# Ranking nanobody variants against an HNH endonuclease

The target is an HNH endonuclease from Agaricomycetes, or possibly one domain of it.

Target sequence: MAEVESSPATIEINDALFCQHYKEVCAICGYDGREENDAFFGFDPIDREGIEAPSATINKDGDYQCKKHALTACNQCYGWKKQITRLRTQAKKAGKK

Starting nanobody, numbered sequentially along the chain: EVQLLESGGGEVQPGGSLRLSCAASGFTVSSYPMSWYRQAPGKQREWVSTINTDGSTYYAESVKGRFTISRDNAKNTLYLQMSSLRAEDTAVYYCAANIRPPGSRLFAFYWGQGTLVTVKP

Predicted starting complex, target first:
């Protein structure tokens, strides 16, 4: 019996999940990863803006790395917890839950 | 068991119209984002259109105004109405569903086998 073909719809960059277009919230993919990423970084979910990853290269091991520094765990390019914290503060100021 | 079966492909003249169908089973089409992709010979698979769970629709710039994505929940079927077809629309068209498999934190695209659309000069 033939199995249906499947392929990954999400990618992981320095512990955060994104769609194939480097977006946490993506209309093209119909993807919203905010709840998963909030939970990973120790936050309750909130209706905040999505983070976006800068475009990346893939090293020989298949891991995404930043273009500026060629690092898979770059604190400057991939500091998701700081970015999410700022966006959560902005959402709270706007009355979002 | 997820299954996606495309149909409706064929040969058309430039400026012609076709409607593609994607019959789904093993899930409900309104419960997950559904998309059409296409792949021309020698090229990478490219996104064409998405209909999200809330019914919002999105299109690649190259097809906007010519293609319409829709679904029929009673038939569990996704459609792509194509009009004003051009030679560059020639490709195998794939139906895709963006589903989170049980036991996974990650979403995956599930693909049909494709239906060929050929726009003859």
């Amino acid at each position: 019996m033939a199995e249906v073909e499947s392929s990954p719809a999400t990618i992981e960059i320095n512990d955060a999940l994104f769609c194939q277009h480097y977006k946490e919230v993506c209309a093209i993919c119909g993807y919203d990863g905010r709840e998963e990423n909030d939970a990973f970084f120790g936050f309750d979910p909130i209706d905040r803006e999505g983070i976006e990853a800068p475009s990346a290269t893939i090293n020989k091991d298949g891991d995404y790395q930043c273009k500026k520094h060629a690092l898979t765990a770059c604190n400057q390019c991939y500091g998701w917890k700081k970015q999410i914290t700022r966006l959560r503060t902005q959402a709270k100021k706007a009355g979002k839950k | 068991e997820v299954q996606l079966l495309e149909s409706g492909g064929g040969e058309v003249q430039p400026g012609g119209s076709l409607r593609l169908s994607c019959a789904a089973s093993g899930f409900t089409v309104s419960s997950y984002p559904m998309s059409w992709y296409r792949q021309a010979p020698g090229k990478q698979r490219e996104w064409v259109s998405t209909i999200n769970t809330d019914g919002s629709t999105y299109y690649a710039e190259s097809v906007k105004g010519r293609f319409t994505i829709s679904r029929d929940n009673a038939k569990n079927t996704l459609y792509l109405q194509m009009s004003s077809l051009r030679a560059e629309d020639t490709a195998v068209y794939y139906c895709a569903a963006n589903i989170r498999p049980p036991g996974s934190r990650l979403f995956a695209f599930y693909w049909g086998q494709g239906t060929l659309v050929t726009v003859k000069p």

Nothing here has been measured: every structure and outcome is a computed prediction.

## 1. F107S

In the binder's CDR3, F107 makes a backbone hydrogen bond with target A9 and rests its ring against target T10 and Y31. What happens when F107S trades that ring for a small hydroxyl group?

The design ranks better and becomes the incumbent, the one on which further edits are made. S107 keeps the bond to A9 and adds backbone hydrogen bonding with T10. A small, polar side chain probably lets the loop settle more comfortably beside the target's strand.

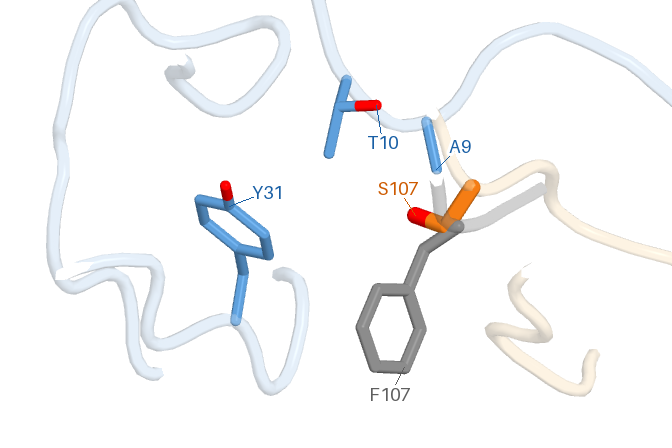
F107S beside target A9, T10 and Y31, with the old side chain gray, the new one orange and target residues blue. Each close-up shows one of several predicted models, with close polar atoms joined by dashes; the text follows the consensus of the predictions, so the two can differ.

## 2. F109V

Binder F109 pairs its backbone with target S7, while its ring lies against target A9 and C29. Can the smaller hydrophobic side chain of F109V do the same job?

This variant ranks far worse, so F109 stays. The prediction offers no reliable placement of the binder, leaving no new contacts to read. Valine may be too short to bridge the separate target loops that the ring touches.

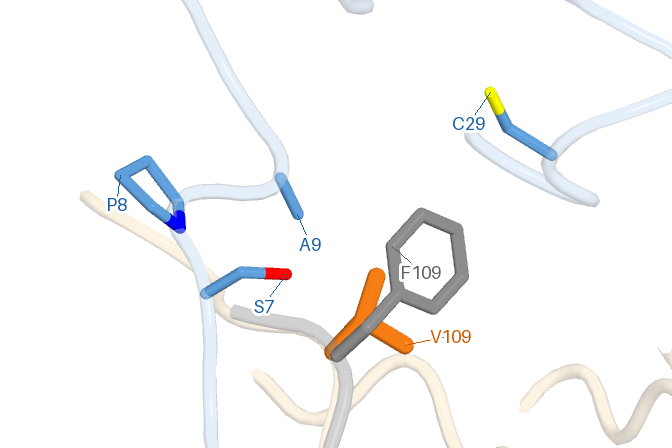
F109V with target S7, P8, A9 and C29.

## 3. Y58L

Over in CDR2, binder Y58 leans on target A27. Does it matter if Y58L makes this aromatic side chain aliphatic?

The ranking hardly moves, and the incumbent keeps Y58. Leucine also reaches A27, which suggests that either side chain supplies enough nonpolar surface for this contact.

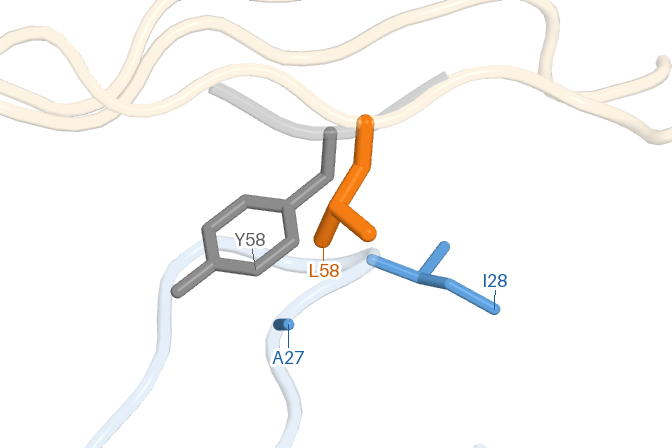
Y58L near target A27 and I28.

## 4. A108Y

A108, in the binder's CDR3, only grazes target S7, P8 and A9. How does a much larger side chain fare in A108Y?

It ranks better, and the edit joins F107S in the incumbent. Y108 lies against target S7 and P8. Aromatic rings often sit well on proline, and tyrosine likely covers loop surface that alanine's methyl group can scarcely reach.

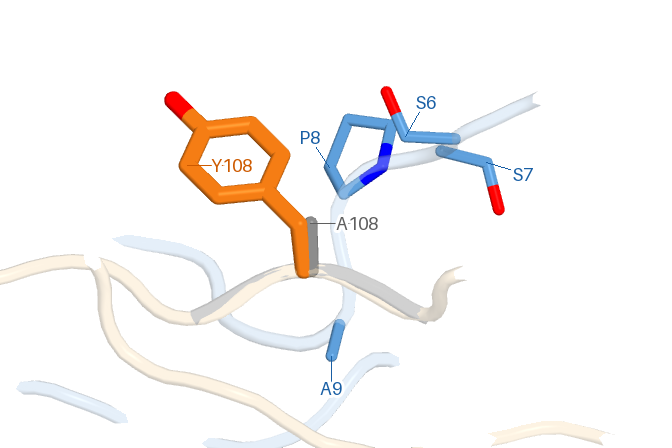
A108Y alongside target S6, S7, P8 and A9.

## 5. S107P

Binder S107 hydrogen-bonds through its backbone with target A9 and T10. What follows if S107P stiffens the loop here?

The result ranks far worse and is set aside. No dependable complex emerges, so the explanation rests on chemistry. Proline has no amide hydrogen to donate and restricts the backbone's angles, either of which could spoil pairing with the target.

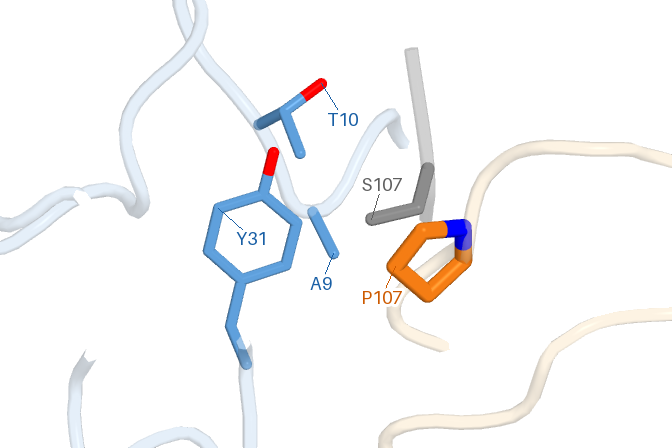
S107P with target A9, T10 and Y31.

## 6. Y110D

At the end of CDR3, binder Y110 contacts V4 and S6 in the target's N-terminal segment. How does the short, charged side chain of Y110D compare?

Aspartate ranks worse, and tyrosine remains. D110 still touches V4 and forms a hydrogen bond to S6, but neighbouring binder W111 loses its own contact with S6. The new bond apparently does not repay the loss of a broad aromatic surface.

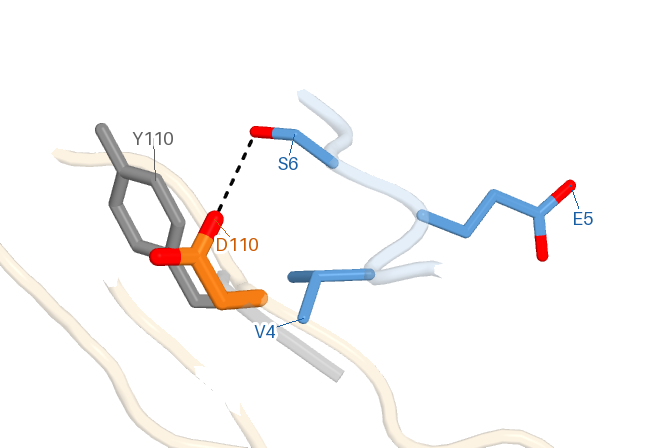
Y110D next to target V4, E5 and S6.

## 7. S107L

The incumbent's S107 holds target A9 and T10 by backbone hydrogen bonds. What does S107L, adding a hydrophobic side chain, do to the design?

It ranks far worse, so serine is kept. Yet L107 preserves the backbone bonds and adds contact with target T10 and Y31, so the contacts alone do not explain the drop. Since phenylalanine also trails serine, nonpolar bulk may carry a cost at this spot.

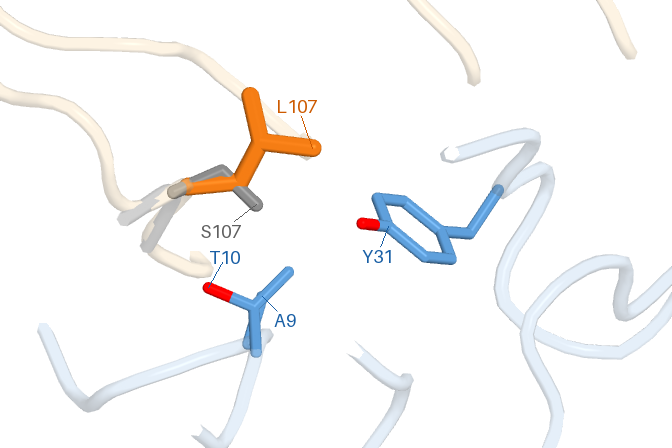
S107L beside target A9, T10 and Y31.

## 8. F109T

The ring of binder F109 spans target A9 and C29, and its backbone bonds with target S7. Is a small, polar residue suitable here, as in F109T?

The step ranks worse and is not carried forward. T109 retains the backbone bond to S7 but loses the contacts with A9 and C29. That points to the side chain contributing something that backbone pairing cannot supply.

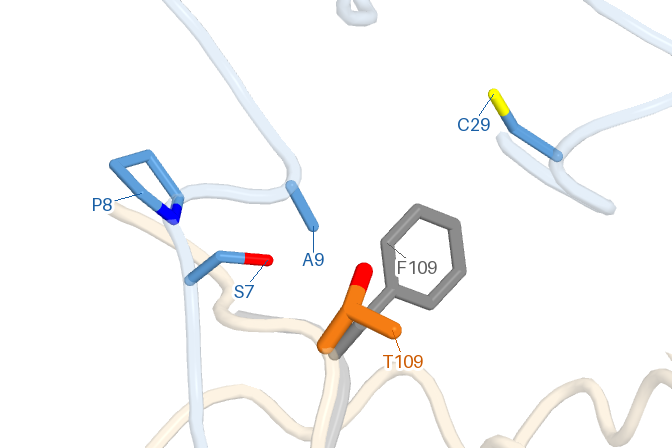
F109T among target S7, P8, A9 and C29.

## 9. R105H

In the incumbent's CDR3, R105 forms salt bridges with target E12 and E36, hydrogen-bonds to the backbone of target D15, and lies against target L17 and F40. Can histidine stand in through R105H?

The variant ranks far worse, leaving the incumbent unchanged. H105 merely brushes L17 and E36. Shorter and mostly uncharged at neutral pH, histidine presumably cannot link E12 on the target's strand with E36 on its helix.

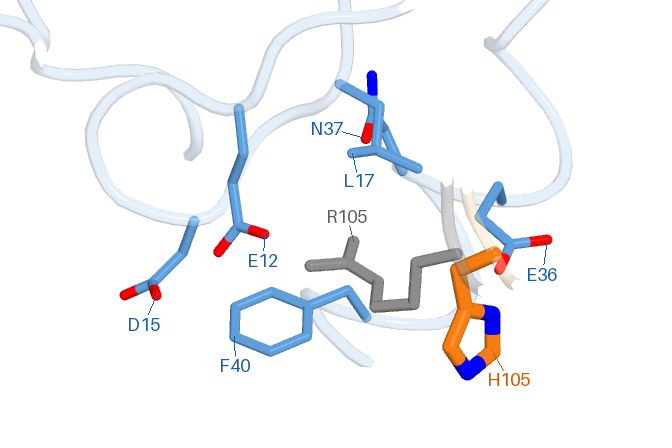
R105H with target E12, D15, L17, E36, N37 and F40.

## 10. R105A

Binder R105 reaches target E12, D15, L17, E36 and F40 with a long, flexible side chain. What if R105A trims it to a methyl group?

This too ranks far worse, and arginine stays. A105 has only a glancing contact with L17. Elsewhere, binder R100 gains packing against target E36 and binder Q113 meets target A2, but these additions seem a poor exchange for arginine's charged network.

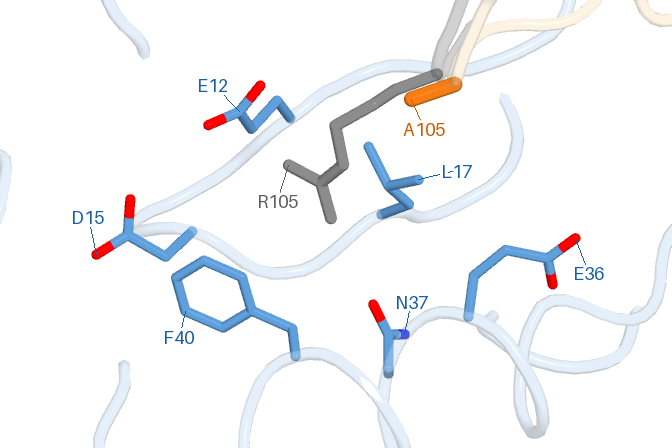
R105A amid target E12, D15, L17, E36, N37 and F40.

## 11. N98L

Near the start of CDR3, binder N98 hydrogen-bonds to the backbone of target C29. What comes of N98L, which substitutes a nonpolar side chain of similar size?

Leucine ranks better and enters the incumbent alongside F107S and A108Y. L98 gives up the bond and nestles against target Y31, whose ring plausibly suits a hydrophobic neighbour.

Contacts also change along the target's N-terminal segment. Binder V2 and L4 now touch target A2, with V2 pairing backbone to backbone. Binder F109 switches its backbone partner from target S7 to E5, binder W111 loses its backbone pairing with E5, and binder Y110 leaves target S6. The gain could come from the local contact, this rearrangement, or both.

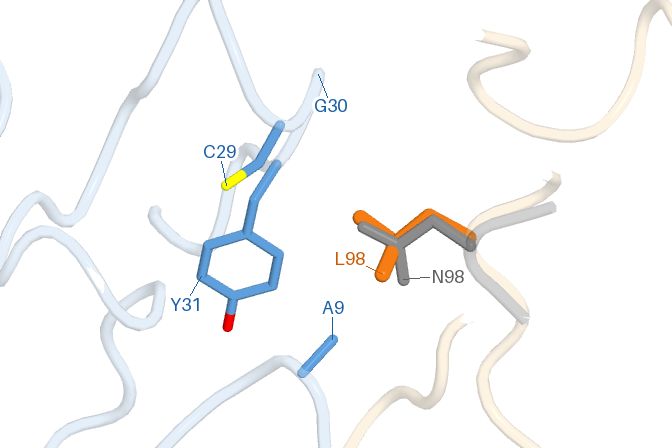
N98L near target A9, C29, G30 and Y31.

## 12. F109L

Binder F109 now pairs with the backbone of target E5 and still touches target A9 and C29. Will F109L, hydrophobic and fairly large, serve as well?

It ranks worse, so phenylalanine is retained. L109 loses the contacts with A9 and C29, and its backbone returns to target S7. Binder Y110 and W111 recover their earlier contacts and binder S107 meets target Y31, while binder V2 and L4 release target A2. Hydrophobicity alone seems insufficient without the ring's reach and shape.

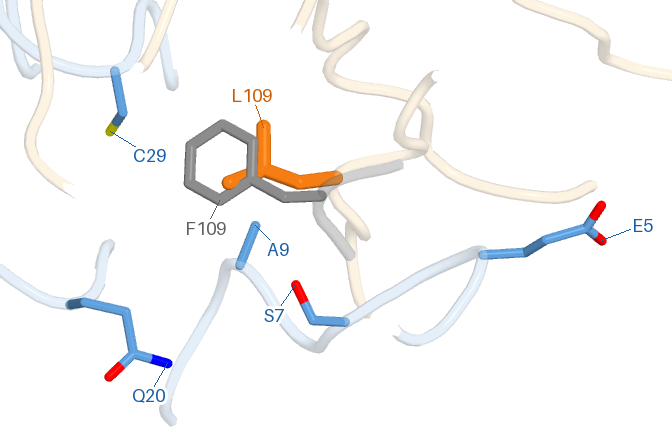
F109L with target E5, S7, A9, Q20 and C29.

## 13. R100H

R100 in the binder's CDR3 forms a salt bridge with target E36 in the starting design, but only skims it in the incumbent. Does R100H make any difference?

The design ranks worse, and R100 stays. H100 finds no consistent partner on the target. Binder V2 also loses its packing against target A2, and binder N52 its hydrogen bond to the backbone of target G30. Arginine may help through longer-range attraction to the acidic surface, or by supporting the loop's shape.

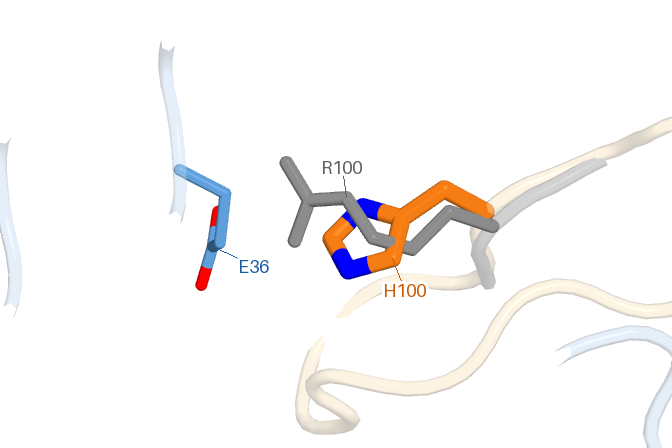
R100H and target E36.

## 14. T50F

In CDR2, binder T50 donates a hydrogen bond to the backbone of target I28. How does trading a polar contact for a nonpolar ring play out in T50F?

The edit ranks far worse and is dropped. F50 touches target A27 and G30, but the bond to I28 is gone. So are binder N52's bond to G30 and binder V2's packing against target A2. The ring probably crowds a loop whose exposed backbone is better matched by small polar groups.

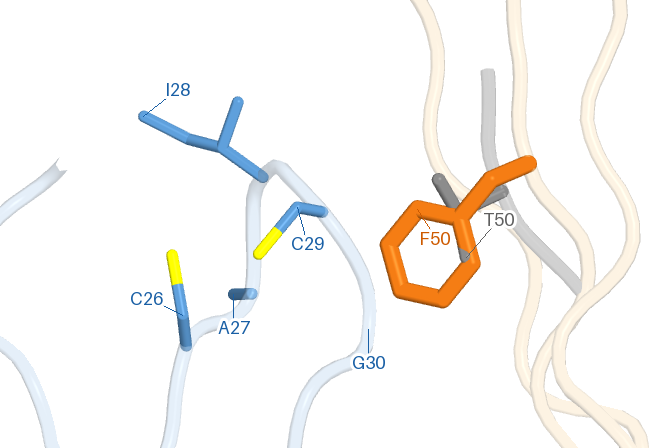
T50F beside target C26, A27, I28, C29 and G30.

## 15. L98E

Binder L98 sits against target Y31, in a position earlier held by a polar residue. What happens when L98E brings in a negative charge?

Glutamate ranks far worse, so leucine remains. The binder shifts on the target, and E98 contacts target A9 instead of Y31. Binder V2 and L4 let go of target A2, while binder W47, F109 and Y110 gain contacts with target C29, S7 and S6, respectively. A likely cause is the cost of partly burying a carboxylate without a positive partner.

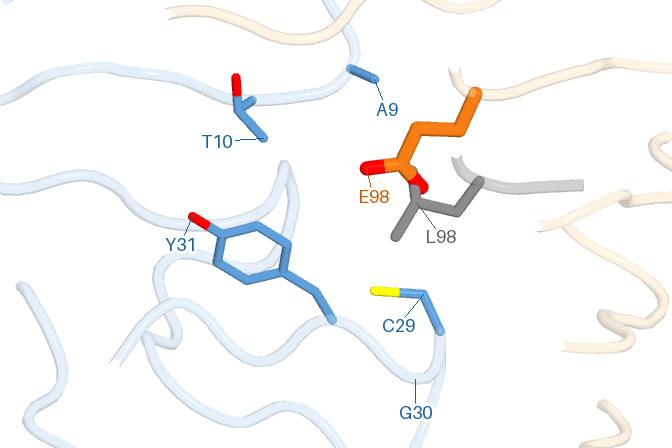
L98E with target A9, T10, C29, G30 and Y31.

## 16. P33M

In CDR1, binder P33 rests on target G30. How does the longer, more flexible side chain of P33M fare?

It ranks far worse, and the incumbent keeps proline. M33 contacts target Y31 and D32 in place of G30. Binder F109, Y110 and W111 regain their earlier contacts with target S7, S6 and E5, while binder V2 and L4 lose target A2. Compact proline may allow a close approach to glycine that methionine disturbs.

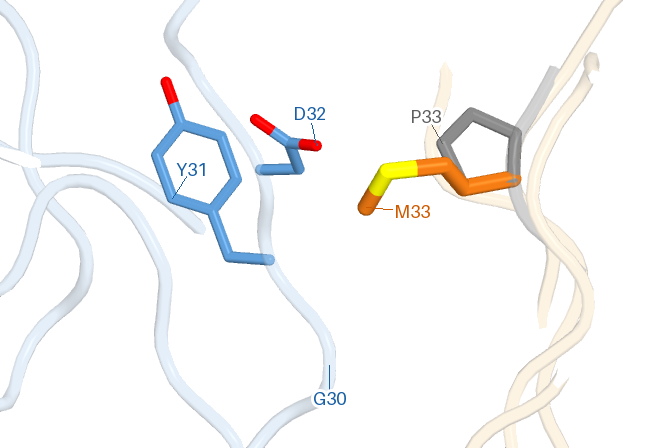
P33M near target G30, Y31 and D32, with the old binder laid onto the new pose.

## 17. F109P

Binder F109 engages target E5 with its backbone and target A9 and C29 with its side chain. Could a different kind of ring work, as in F109P?

The variant ranks far worse and is discarded. P109 keeps a backbone bond with E5 and touches E5 and A9, but misses C29, and binder N52 loses its bond to target G30. Proline seems too short to bridge the target's loops, and its constrained backbone may add to the penalty.

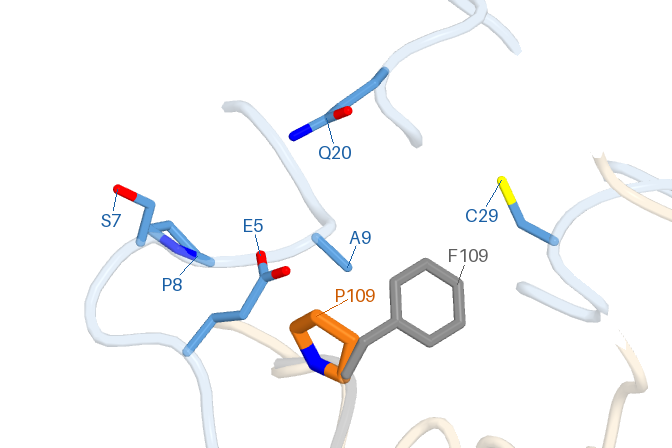
F109P among target E5, S7, P8, A9, Q20 and C29.

## 18. R105L

Besides its polar bonds to target E12, D15 and E36, binder R105 contacts the hydrophobic target residues L17 and F40. Does R105L suit this mixed site?

Leucine ranks worse, so arginine stays. L105 makes only faint contact with E12 and L17. As with histidine and alanine, the site appears to need arginine's combination of length and positive charge.

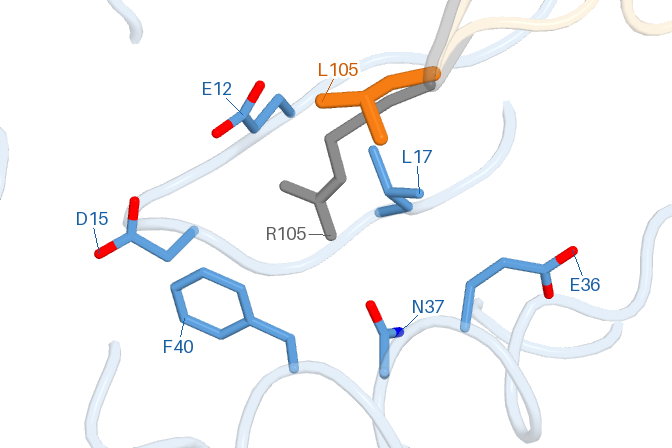
R105L with target E12, D15, L17, E36, N37 and F40.

## What this target wants from a binder

The best design of the series carries F107S+A108Y+N98L. It ranks far better than the start, and its interface is predicted with confidence.

Final sequence: EVQLLESGGGEVQPGGSLRLSCAASGFTVSSYPMSWYRQAPGKQREWVSTINTDGSTYYAESVKGRFTISRDNAKNTLYLQMSSLRAEDTAVYYCAALIRPPGSRLSYFYWGQGTLVTVKP

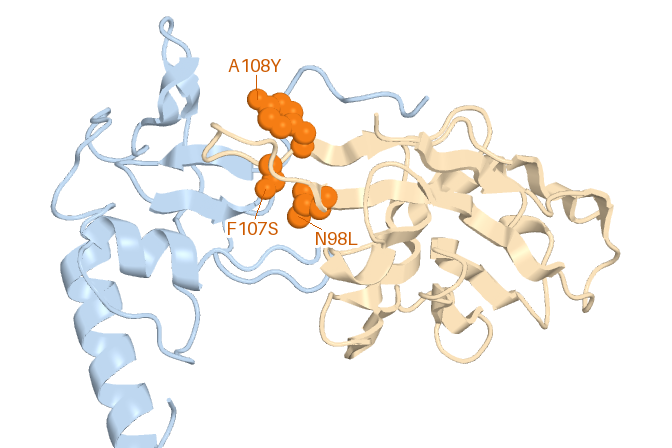
The whole final complex, with the target pale blue, the binder pale orange and the side chains changed by F107S+A108Y+N98L as orange spheres.

The predictions favor a binder whose residues 107 to 111 run along the target's N-terminal segment, pairing backbone to backbone. Binder position 107 does best with small, polar serine, and bulky hydrophobic residues or proline are disfavored there. Aromatic side chains are preferred at the next positions: Y108 over target S7 and P8, F109 between target A9 and C29, and Y110 beside target A2 and V4. Every smaller replacement tried at 109 ranks lower.

Facing target E12 and E36, the predictions favor long, positive side chains. Binder R105 links those acids, and binder R100 is preferred to histidine despite little direct contact. Beside target Y31, binder position 98 favors nonpolar leucine, and a negative charge is best avoided.

Around the target loop from A27 to G30, the predictions favor compact binder residues, P33 for close contact and T50 for hydrogen bonding, over the larger ones tried. Binder position 58 is more tolerant, accepting tyrosine or leucine. Throughout, fit appears to matter more than added contact, since several variants touch new target residues and still rank worse.